Mutations in a 68-residue minibinder against an OsmC family peroxiredoxin

The target was an OsmC family peroxiredoxin from Candidatus Thorarchaeota.

Target sequence: MHSLTGRNAFHSSWYSRPSDHDDHAKTSFVIRFAQAYVVQQMSDDDRYFPISLQWTGRKTGLLSVEGKDVIRTGVPLDDQDEASGYTPEDLFVASAAICYMNGFIEFTRKMHIEFKSFDCDAVGNLERVGRSFEITQIEMTARVTIESDEVRGKIERALELAAKYCFVGNSMKCPITHRVEISVT

Starting binder sequence: EMSPEEFLEAMEREIERARAEGDKELEDALRDLKDLFLIFVDDADNPEEAEEILRRFRRAFEEFLRSR

Predicted complex (target, then binder):
Amino acid sequence: MHSLTGRNAFHSSWYSRPSDHDDHAKTSFVIRFAQAYVVQQMSDDDRYFPISLQWTGRKTGLLSVEGKDVIRTGVPLDDQDEASGYTPEDLFVASAAICYMNGFIEFTRKMHIEFKSFDCDAVGNLERVGRSFEITQIEMTARVTIESDEVRGKIERALELAAKYCFVGNSMKCPITHRVEISVT
Amino acid sequence: EMSPEEFLEAMEREIERARAEGDKELEDALRDLKDLFLIFVDDADNPEEAEEILRRFRRAFEEFLRSR
């Protein structure tokens, strides 16, 4: 049985419940403009992301995207010796982490700053919600190394913007929280 | 039409207004707008791109101001 515990407080909530009047229009407009602008500037022109999935027996499959290596998906059905593959949960959590990393890289490039390394660990929590189950939270820990404290503030801002304007993460129902560890080496 | 400097000053005034009124969500949104503007304009490849960025951000901000 999965553990439903573990929680960190770096919760971003740009989506307050607005009124139906002027306050909603003002804040919502600014947020929508910023989100659209970042997507336009930091995404490819592609709007459609086709994938192919071929069943290969039991609970396994081959996931194909044109021009990319095939990856194996799957969970054990009843046989402990079946080859393991990526689960839906793995891919859901991974997509948020990859988007976050790519956003961070793009912001550091646009801010003309450098970092030495980036690593991210992410955990999705599956929990009961009413009569069903959902991934209710993704917790991400980013670990960035830099050459000097001179760029620390800009690195922190790049991480913050990457978290806020991650369109894959923003497409998810669950909140995503971020812990950041920055070290000089 | 506001100069880049007048635009930044106007944004800073509205950020401070939102902070003083306790409107945290608006304050954060306006800070993001300012910082994104600066990031993208500083990264522009040429003056025409920088001017287009200015026009788009200024227009969005002016629309925000009309709603006040």

All structures and outcomes described here were predicted by computation, and none was measured experimentally.

1. Leu30→Thr with Leu36→Lys, both in binder helix 2, gave far weaker predicted binding than the starting sequence, which remained the working design. Leu30 had rested on target Val30, and Leu36 had sat among target Ala34, Val38, Phe107, Leu161 and Tyr165. The mutant could not be placed reliably on the target. Burying a charged lysine in that hydrophobic pocket would probably be costly, although the effects of the two mutations were not separated.

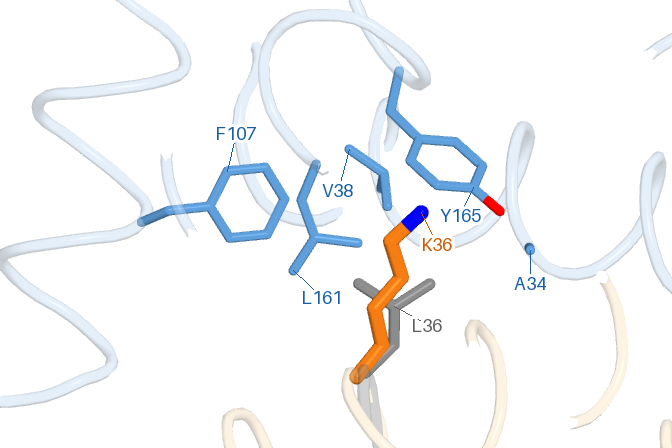
Leu36→Lys, with the mutant laid onto the earlier pose, showing the old side chain in gray, the new one in orange, and target Ala34, Val38, Phe107, Leu161 and Tyr165 in blue. In every panel, a dashed line is a polar contact in that particular model; only those that persist from model to model count as bonds in the text.

2. For predicted binding, Phe64→Tyr in helix 3 was inconsequential, and it was not kept. Phenylalanine had packed against target Lys26 and Val30, and tyrosine retained both while also reaching target Phe29. The site appeared to accept an added hydroxyl on the ring without profiting from it.

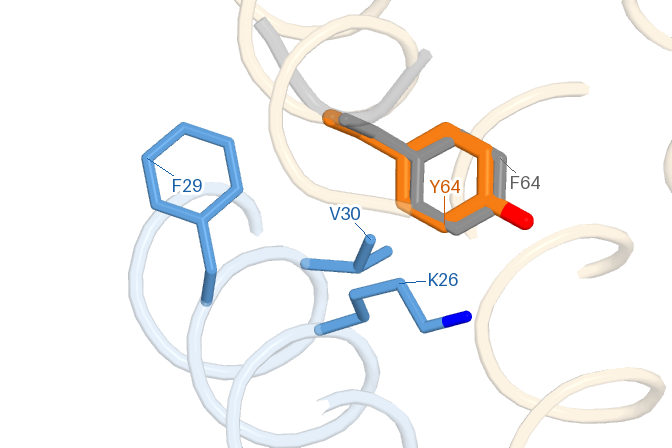
Phe64→Tyr with target Lys26, Phe29 and Val30.

3. There was reason to expect that Phe64→Arg made binding much weaker, and it was discarded. Arginine gave up target Lys26 and Val30 and lay against target Phe29 instead. The binder shifted and made some new contacts, but its Ala29 and Leu30 left target Val30 and its Leu36 left target Ala34. A flexible, charged side chain was presumably a poor substitute for a flat ring on this surface.

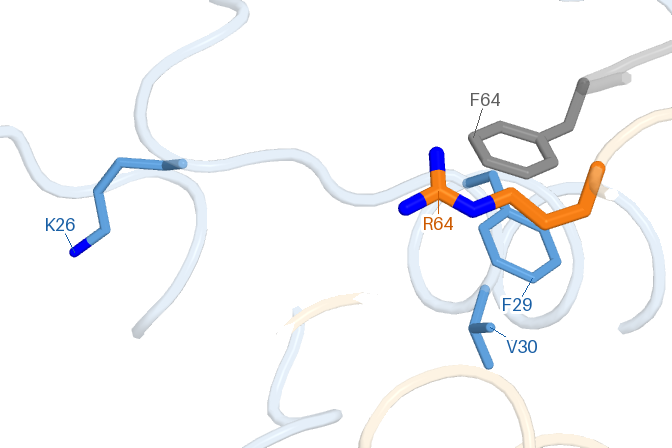
Phe64→Arg with target Lys26, Phe29 and Val30.

4. Compared with the working design, the mutant carrying Phe40→Leu in helix 2 and Phe57→Thr in helix 3 was predicted to bind far more weakly and was dropped. Phe40 had contacted target Tyr37, Gln41, Met42 and Lys110, while Phe57 had met target Phe33 and Tyr37. No dependable binding arrangement emerged for the mutant. Removing both rings probably stripped much of the packing around target Tyr37, but neither mutation could be blamed individually.

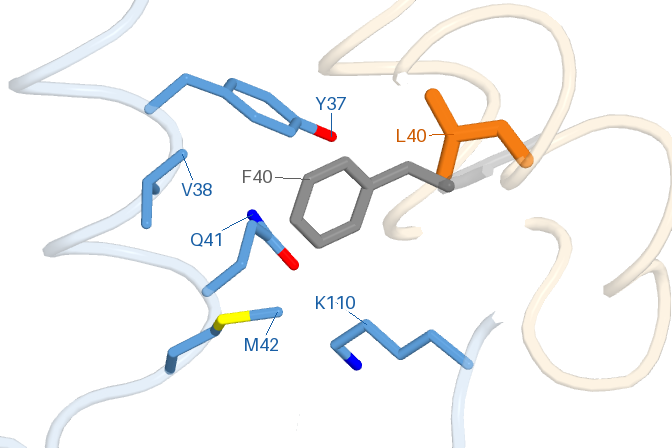
Phe40→Leu, with the mutant laid onto the earlier pose, beside target Tyr37, Val38, Gln41, Met42 and Lys110.

5. Arg56→Met in helix 3 was harmful to modelled binding and was rejected. Methionine preserved arginine's packing against target Tyr37 but lacked its charge and its hydrogen bond to target Gln40. The binder also moved, separating its Leu30 from target Val30. Hydrophobic packing alone seemed insufficient here, though this mutant did not distinguish the charge from the hydrogen bond.

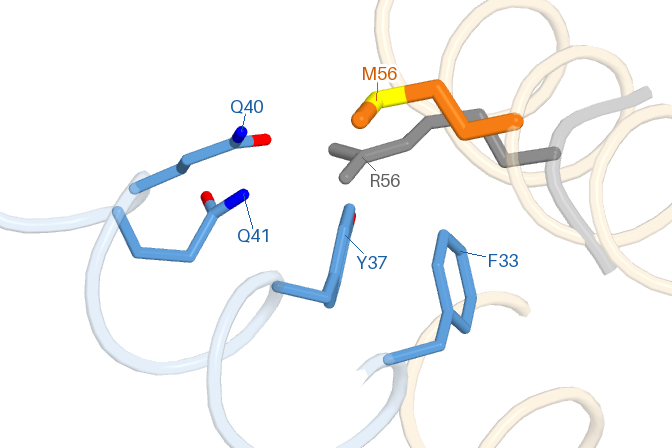
Arg56→Met with target Phe33, Tyr37, Gln40 and Gln41.

6. Glu27→Gly in helix 2 with Ile53→Val in helix 3 was expected to make binding stronger, and this mutant became the working design. Position 27 had no stable target contact before or after, and position 53 only grazed target Tyr37 in both forms. Elsewhere, binder Arg31 gained a salt bridge to target Glu160 and packed against target Arg157 despite their like charges. The benefit may therefore have been indirect, and it could not be assigned to either mutation.

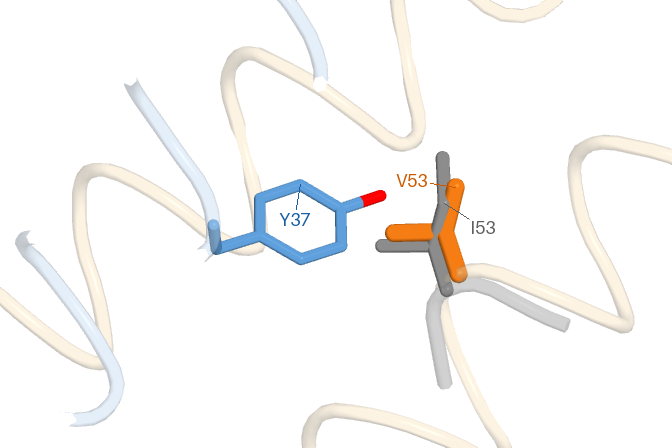
Ile53→Val with target Tyr37.

7. Relative to the new working design, Phe37→His in binder helix 2 gave far weaker computed binding and was not retained. Neither side chain held a steady contact with the target. Binder Phe40 lost target Met42 and binder Arg56 lost its hydrogen bond to target Gln40, while binder Asp32 gained packing against target Lys164. These changes did not readily explain so large a loss. The phenylalanine may have supported the binder's own fold in a way that the more polar histidine could not.

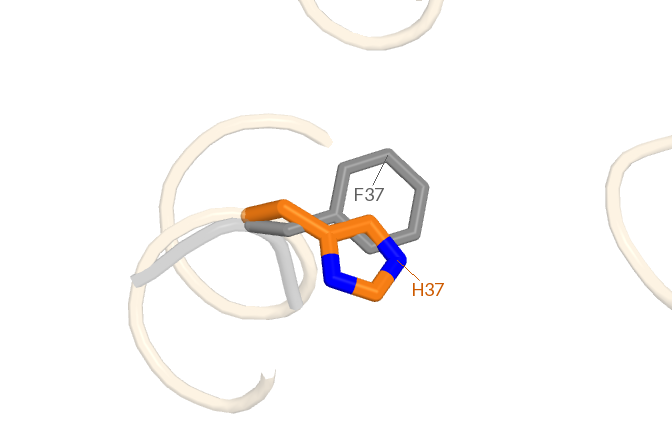
Phe37→His, with the old binder laid onto the new pose and no target residue near enough to draw.

8. Phe64→Tyr, tested again in the updated working design, was inconsequential for predicted binding and was left out. As before, tyrosine added target Phe29 to the contacts with target Lys26 and Val30. The two aromatic residues thus appeared interchangeable in both backgrounds.

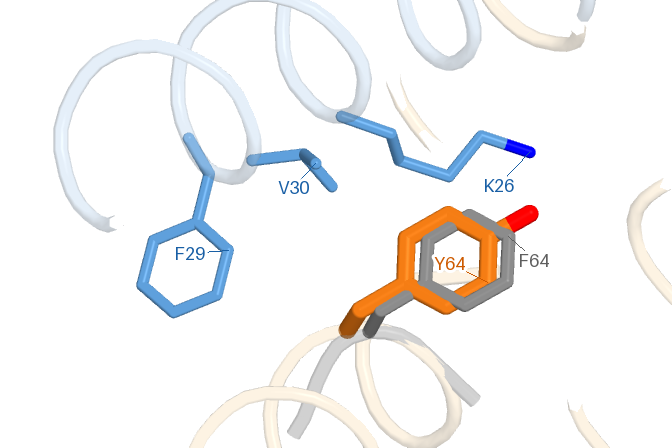
Phe64→Tyr with target Lys26, Phe29 and Val30.

9. There was reason to expect that Phe40→Tyr with Arg68→His made binding neither stronger nor weaker, and neither was adopted. Tyr40 kept target Tyr37, Gln41 and Lys110 but lost Met42. At the binder's C-terminus, histidine settled against target Lys26, which arginine had only brushed, and elsewhere binder Asp32 came near the like-charged target Glu160. Position 40 seemed to tolerate a second kind of aromatic ring, although opposing effects could have cancelled.

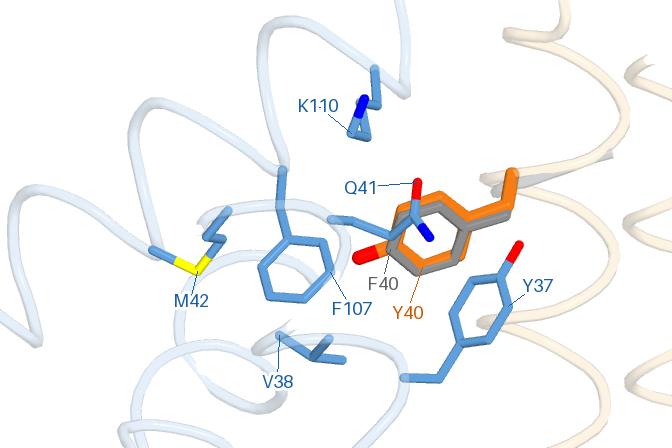
Phe40→Tyr with target Tyr37, Val38, Gln41, Met42, Phe107 and Lys110.

10. Phe64→Met gave much weaker predicted binding than the working design and was discarded. Methionine retained target Lys26 and Val30, reached target Phe29 and formed a backbone hydrogen bond to Lys26. Binder Glu25 also gained contacts with target His24, Ala25 and Lys26, but binder Leu26 lost target Thr27 and binder Ala29 lost target Val30. Together with the tyrosine and arginine mutants, this suggested that a rigid aromatic ring at position 64 helped seat the neighbouring residues, and that hydrophobicity alone was not enough.

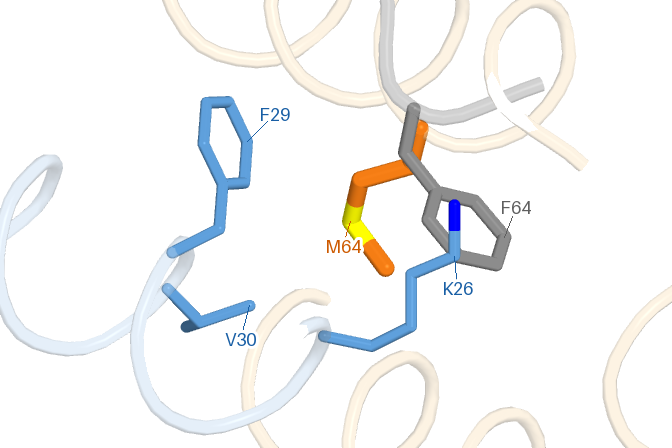
Phe64→Met with target Lys26, Phe29 and Val30.

11. For modelled binding, Lys24→Phe in helix 2 made no appreciable difference, and lysine was retained. Neither residue engaged the target consistently, so the new ring apparently had nothing there to pack against. Binder Arg31 lost its packing against target Arg157 without evident cost.

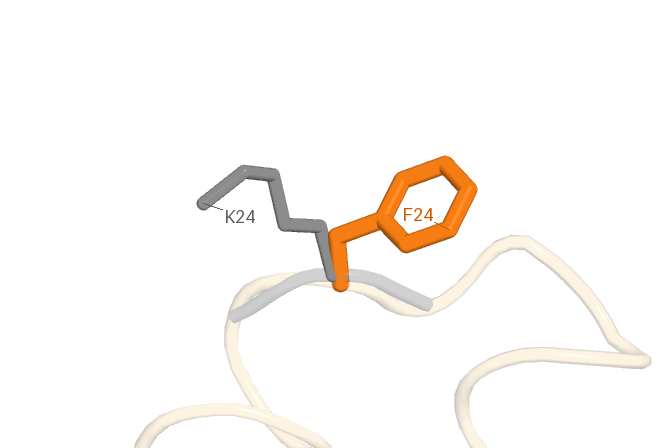
Lys24→Phe, with no target residue near enough to draw.

12. Leu26→Asn in helix 2 with Arg56→Lys in helix 3 was expected to make binding far weaker, and the pair was rejected. Asparagine lost leucine's contact with target Thr27, and nearby binder Ala29 came away from target Val30 and Ile31. Lysine kept the packing against target Tyr37 and the hydrogen bond to target Gln40, and added target Phe33. The contacts pointed to lost nonpolar packing around binder position 26, though this mutant alone could not establish that.

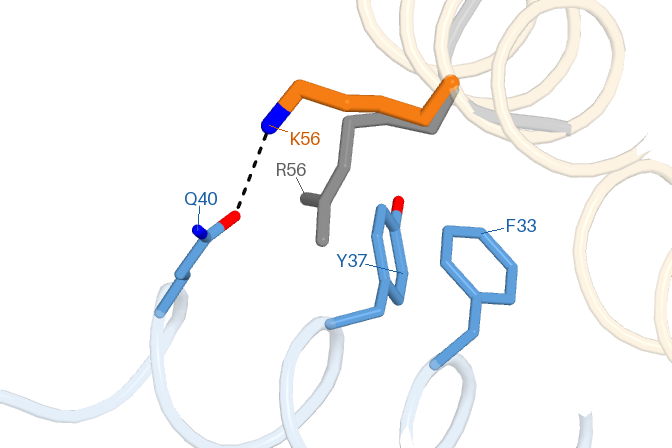
Arg56→Lys, with the old binder laid onto the new pose, beside target Phe33, Tyr37 and Gln40.

13. Ser67→Met, in the binder's C-terminal loop, gave stronger predicted binding than the working design and was carried forward. Serine had touched only target Lys26, whereas methionine extended across target Ala25, Lys26 and Phe29. The longer, nonpolar side chain probably covered hydrophobic surface that serine could not reach.

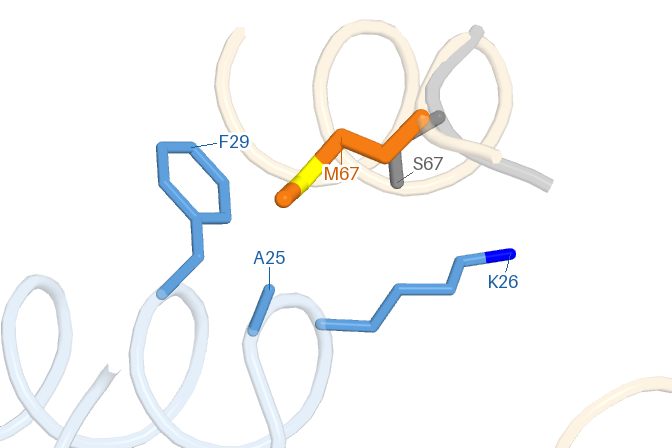
Ser67→Met with target Ala25, Lys26 and Phe29.

14. Asp28→Asn with Ile39→Thr, both in helix 2, was very harmful to computed binding and was dropped. Position 28 made only glancing contact with target Lys164 in either form. Ile39 had packed against target Lys110 and Met111, and the smaller, polar threonine kept only Lys110. Lost packing against the methionine, removal of a negative charge near Lys164, or both could have been responsible.

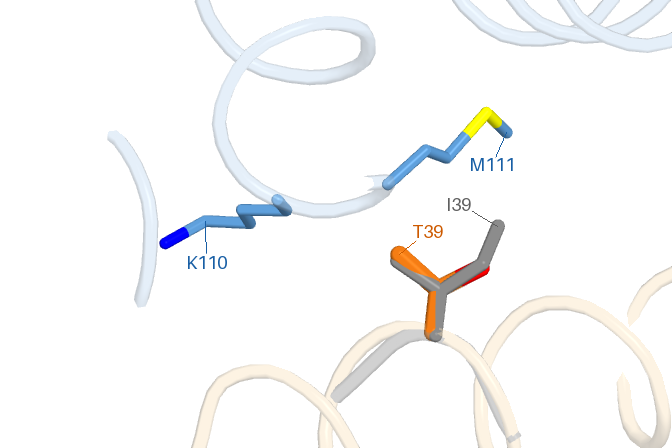
Ile39→Thr, with the old binder laid onto the new pose, beside target Lys110 and Met111.

15. There was reason to expect that Arg56→Lys on its own left binding about the same, and arginine was retained. Lysine still lay against target Tyr37 but here made no hydrogen bond to target Gln40. Since methionine had also lacked that bond and fared worse, positive charge or polarity seemed more important than the bond itself. The result also implicated Leu26→Asn in the loss seen with mutant 12, although the working design had since acquired Met67.

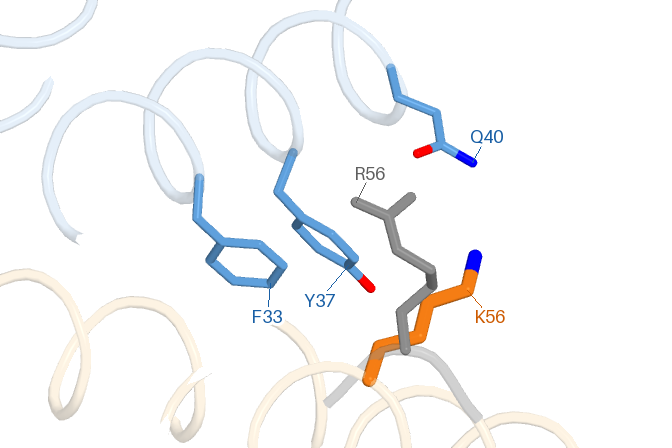
Arg56→Lys with target Phe33, Tyr37 and Gln40.

16. The Arg68→Glu mutant was equivalent to the working design in predicted binding and was not adopted. Arginine had scarcely reached target Lys26, and glutamate made no lasting target contact, although binder Phe64 gained a backbone hydrogen bond to that lysine. Reversing the charge produced no salt bridge, perhaps because the chain end was mobile.

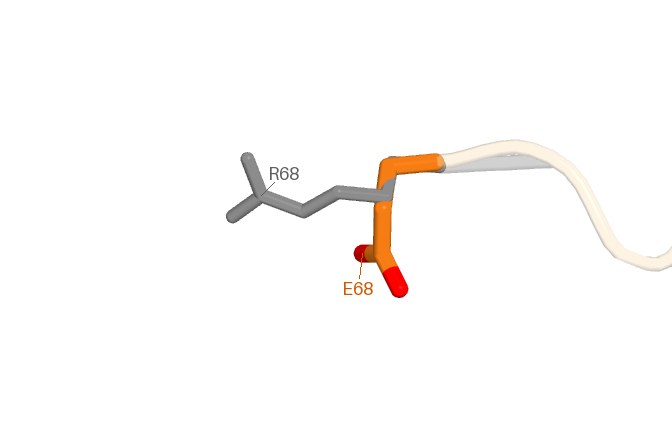
Arg68→Glu, with no target residue near enough to draw.

17. For predicted binding, Glu25→Thr in helix 2 was inconsequential, and it was not kept. Threonine packed against target Thr27, which glutamate had only skimmed. This added contact was apparently too modest to matter.

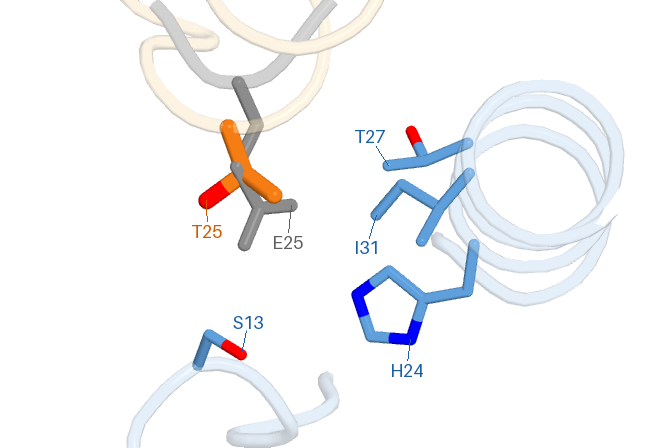
Glu25→Thr with target Ser13, His24, Thr27 and Ile31.

The best design overall was mutant 13, which carried Glu27→Gly, Ile53→Val and Ser67→Met. Its predicted binding was far better than that of the starting design, and its interface was modelled with confidence.

Final binder sequence: EMSPEEFLEAMEREIERARAEGDKELGDALRDLKDLFLIFVDDADNPEEAEEVLRRFRRAFEEFLRMR

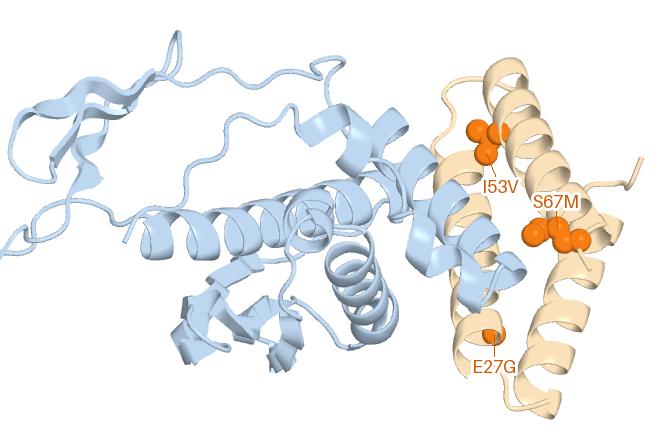
The final complex, with the target in pale blue, the binder in pale orange and the side chains that differ from the start as orange spheres.

Taken together, the predictions favored a binder that presented a broad nonpolar face on helices 2 and 3. On helix 2, Leu26, Ala29, Leu30 and Leu33 covered target Thr27, Val30, Ile31 and Phe33, Leu36 filled the pocket that included target Phe107 and Leu161, and Ile39 met target Met111. Binder Phe40 and Phe57 both packed against target Tyr37. Charged residues bordered this face, with salt bridges from binder Asp32 to target Arg157 and Lys164, Asp35 to target Arg157, Asp43 to target Lys110 and Arg31 to target Glu160, although none of these was tested by mutation.

The clearest preferences were for phenylalanine or tyrosine at binder position 64, arginine or lysine at 56, methionine over serine at 67, and phenylalanine over histidine at 37, even though that position made no steady target contact. Gly27 and Val53 were favored as a pair, while the substitutions tried at 24, 25 and 68 mattered little. The predictions argued against losing the ring at 64 or the charge at 56. On the less certain evidence of paired mutations, they also favored keeping polar or charged side chains out of positions 26, 30, 36 and 39, and preserving the aromatic rings at 40 and 57.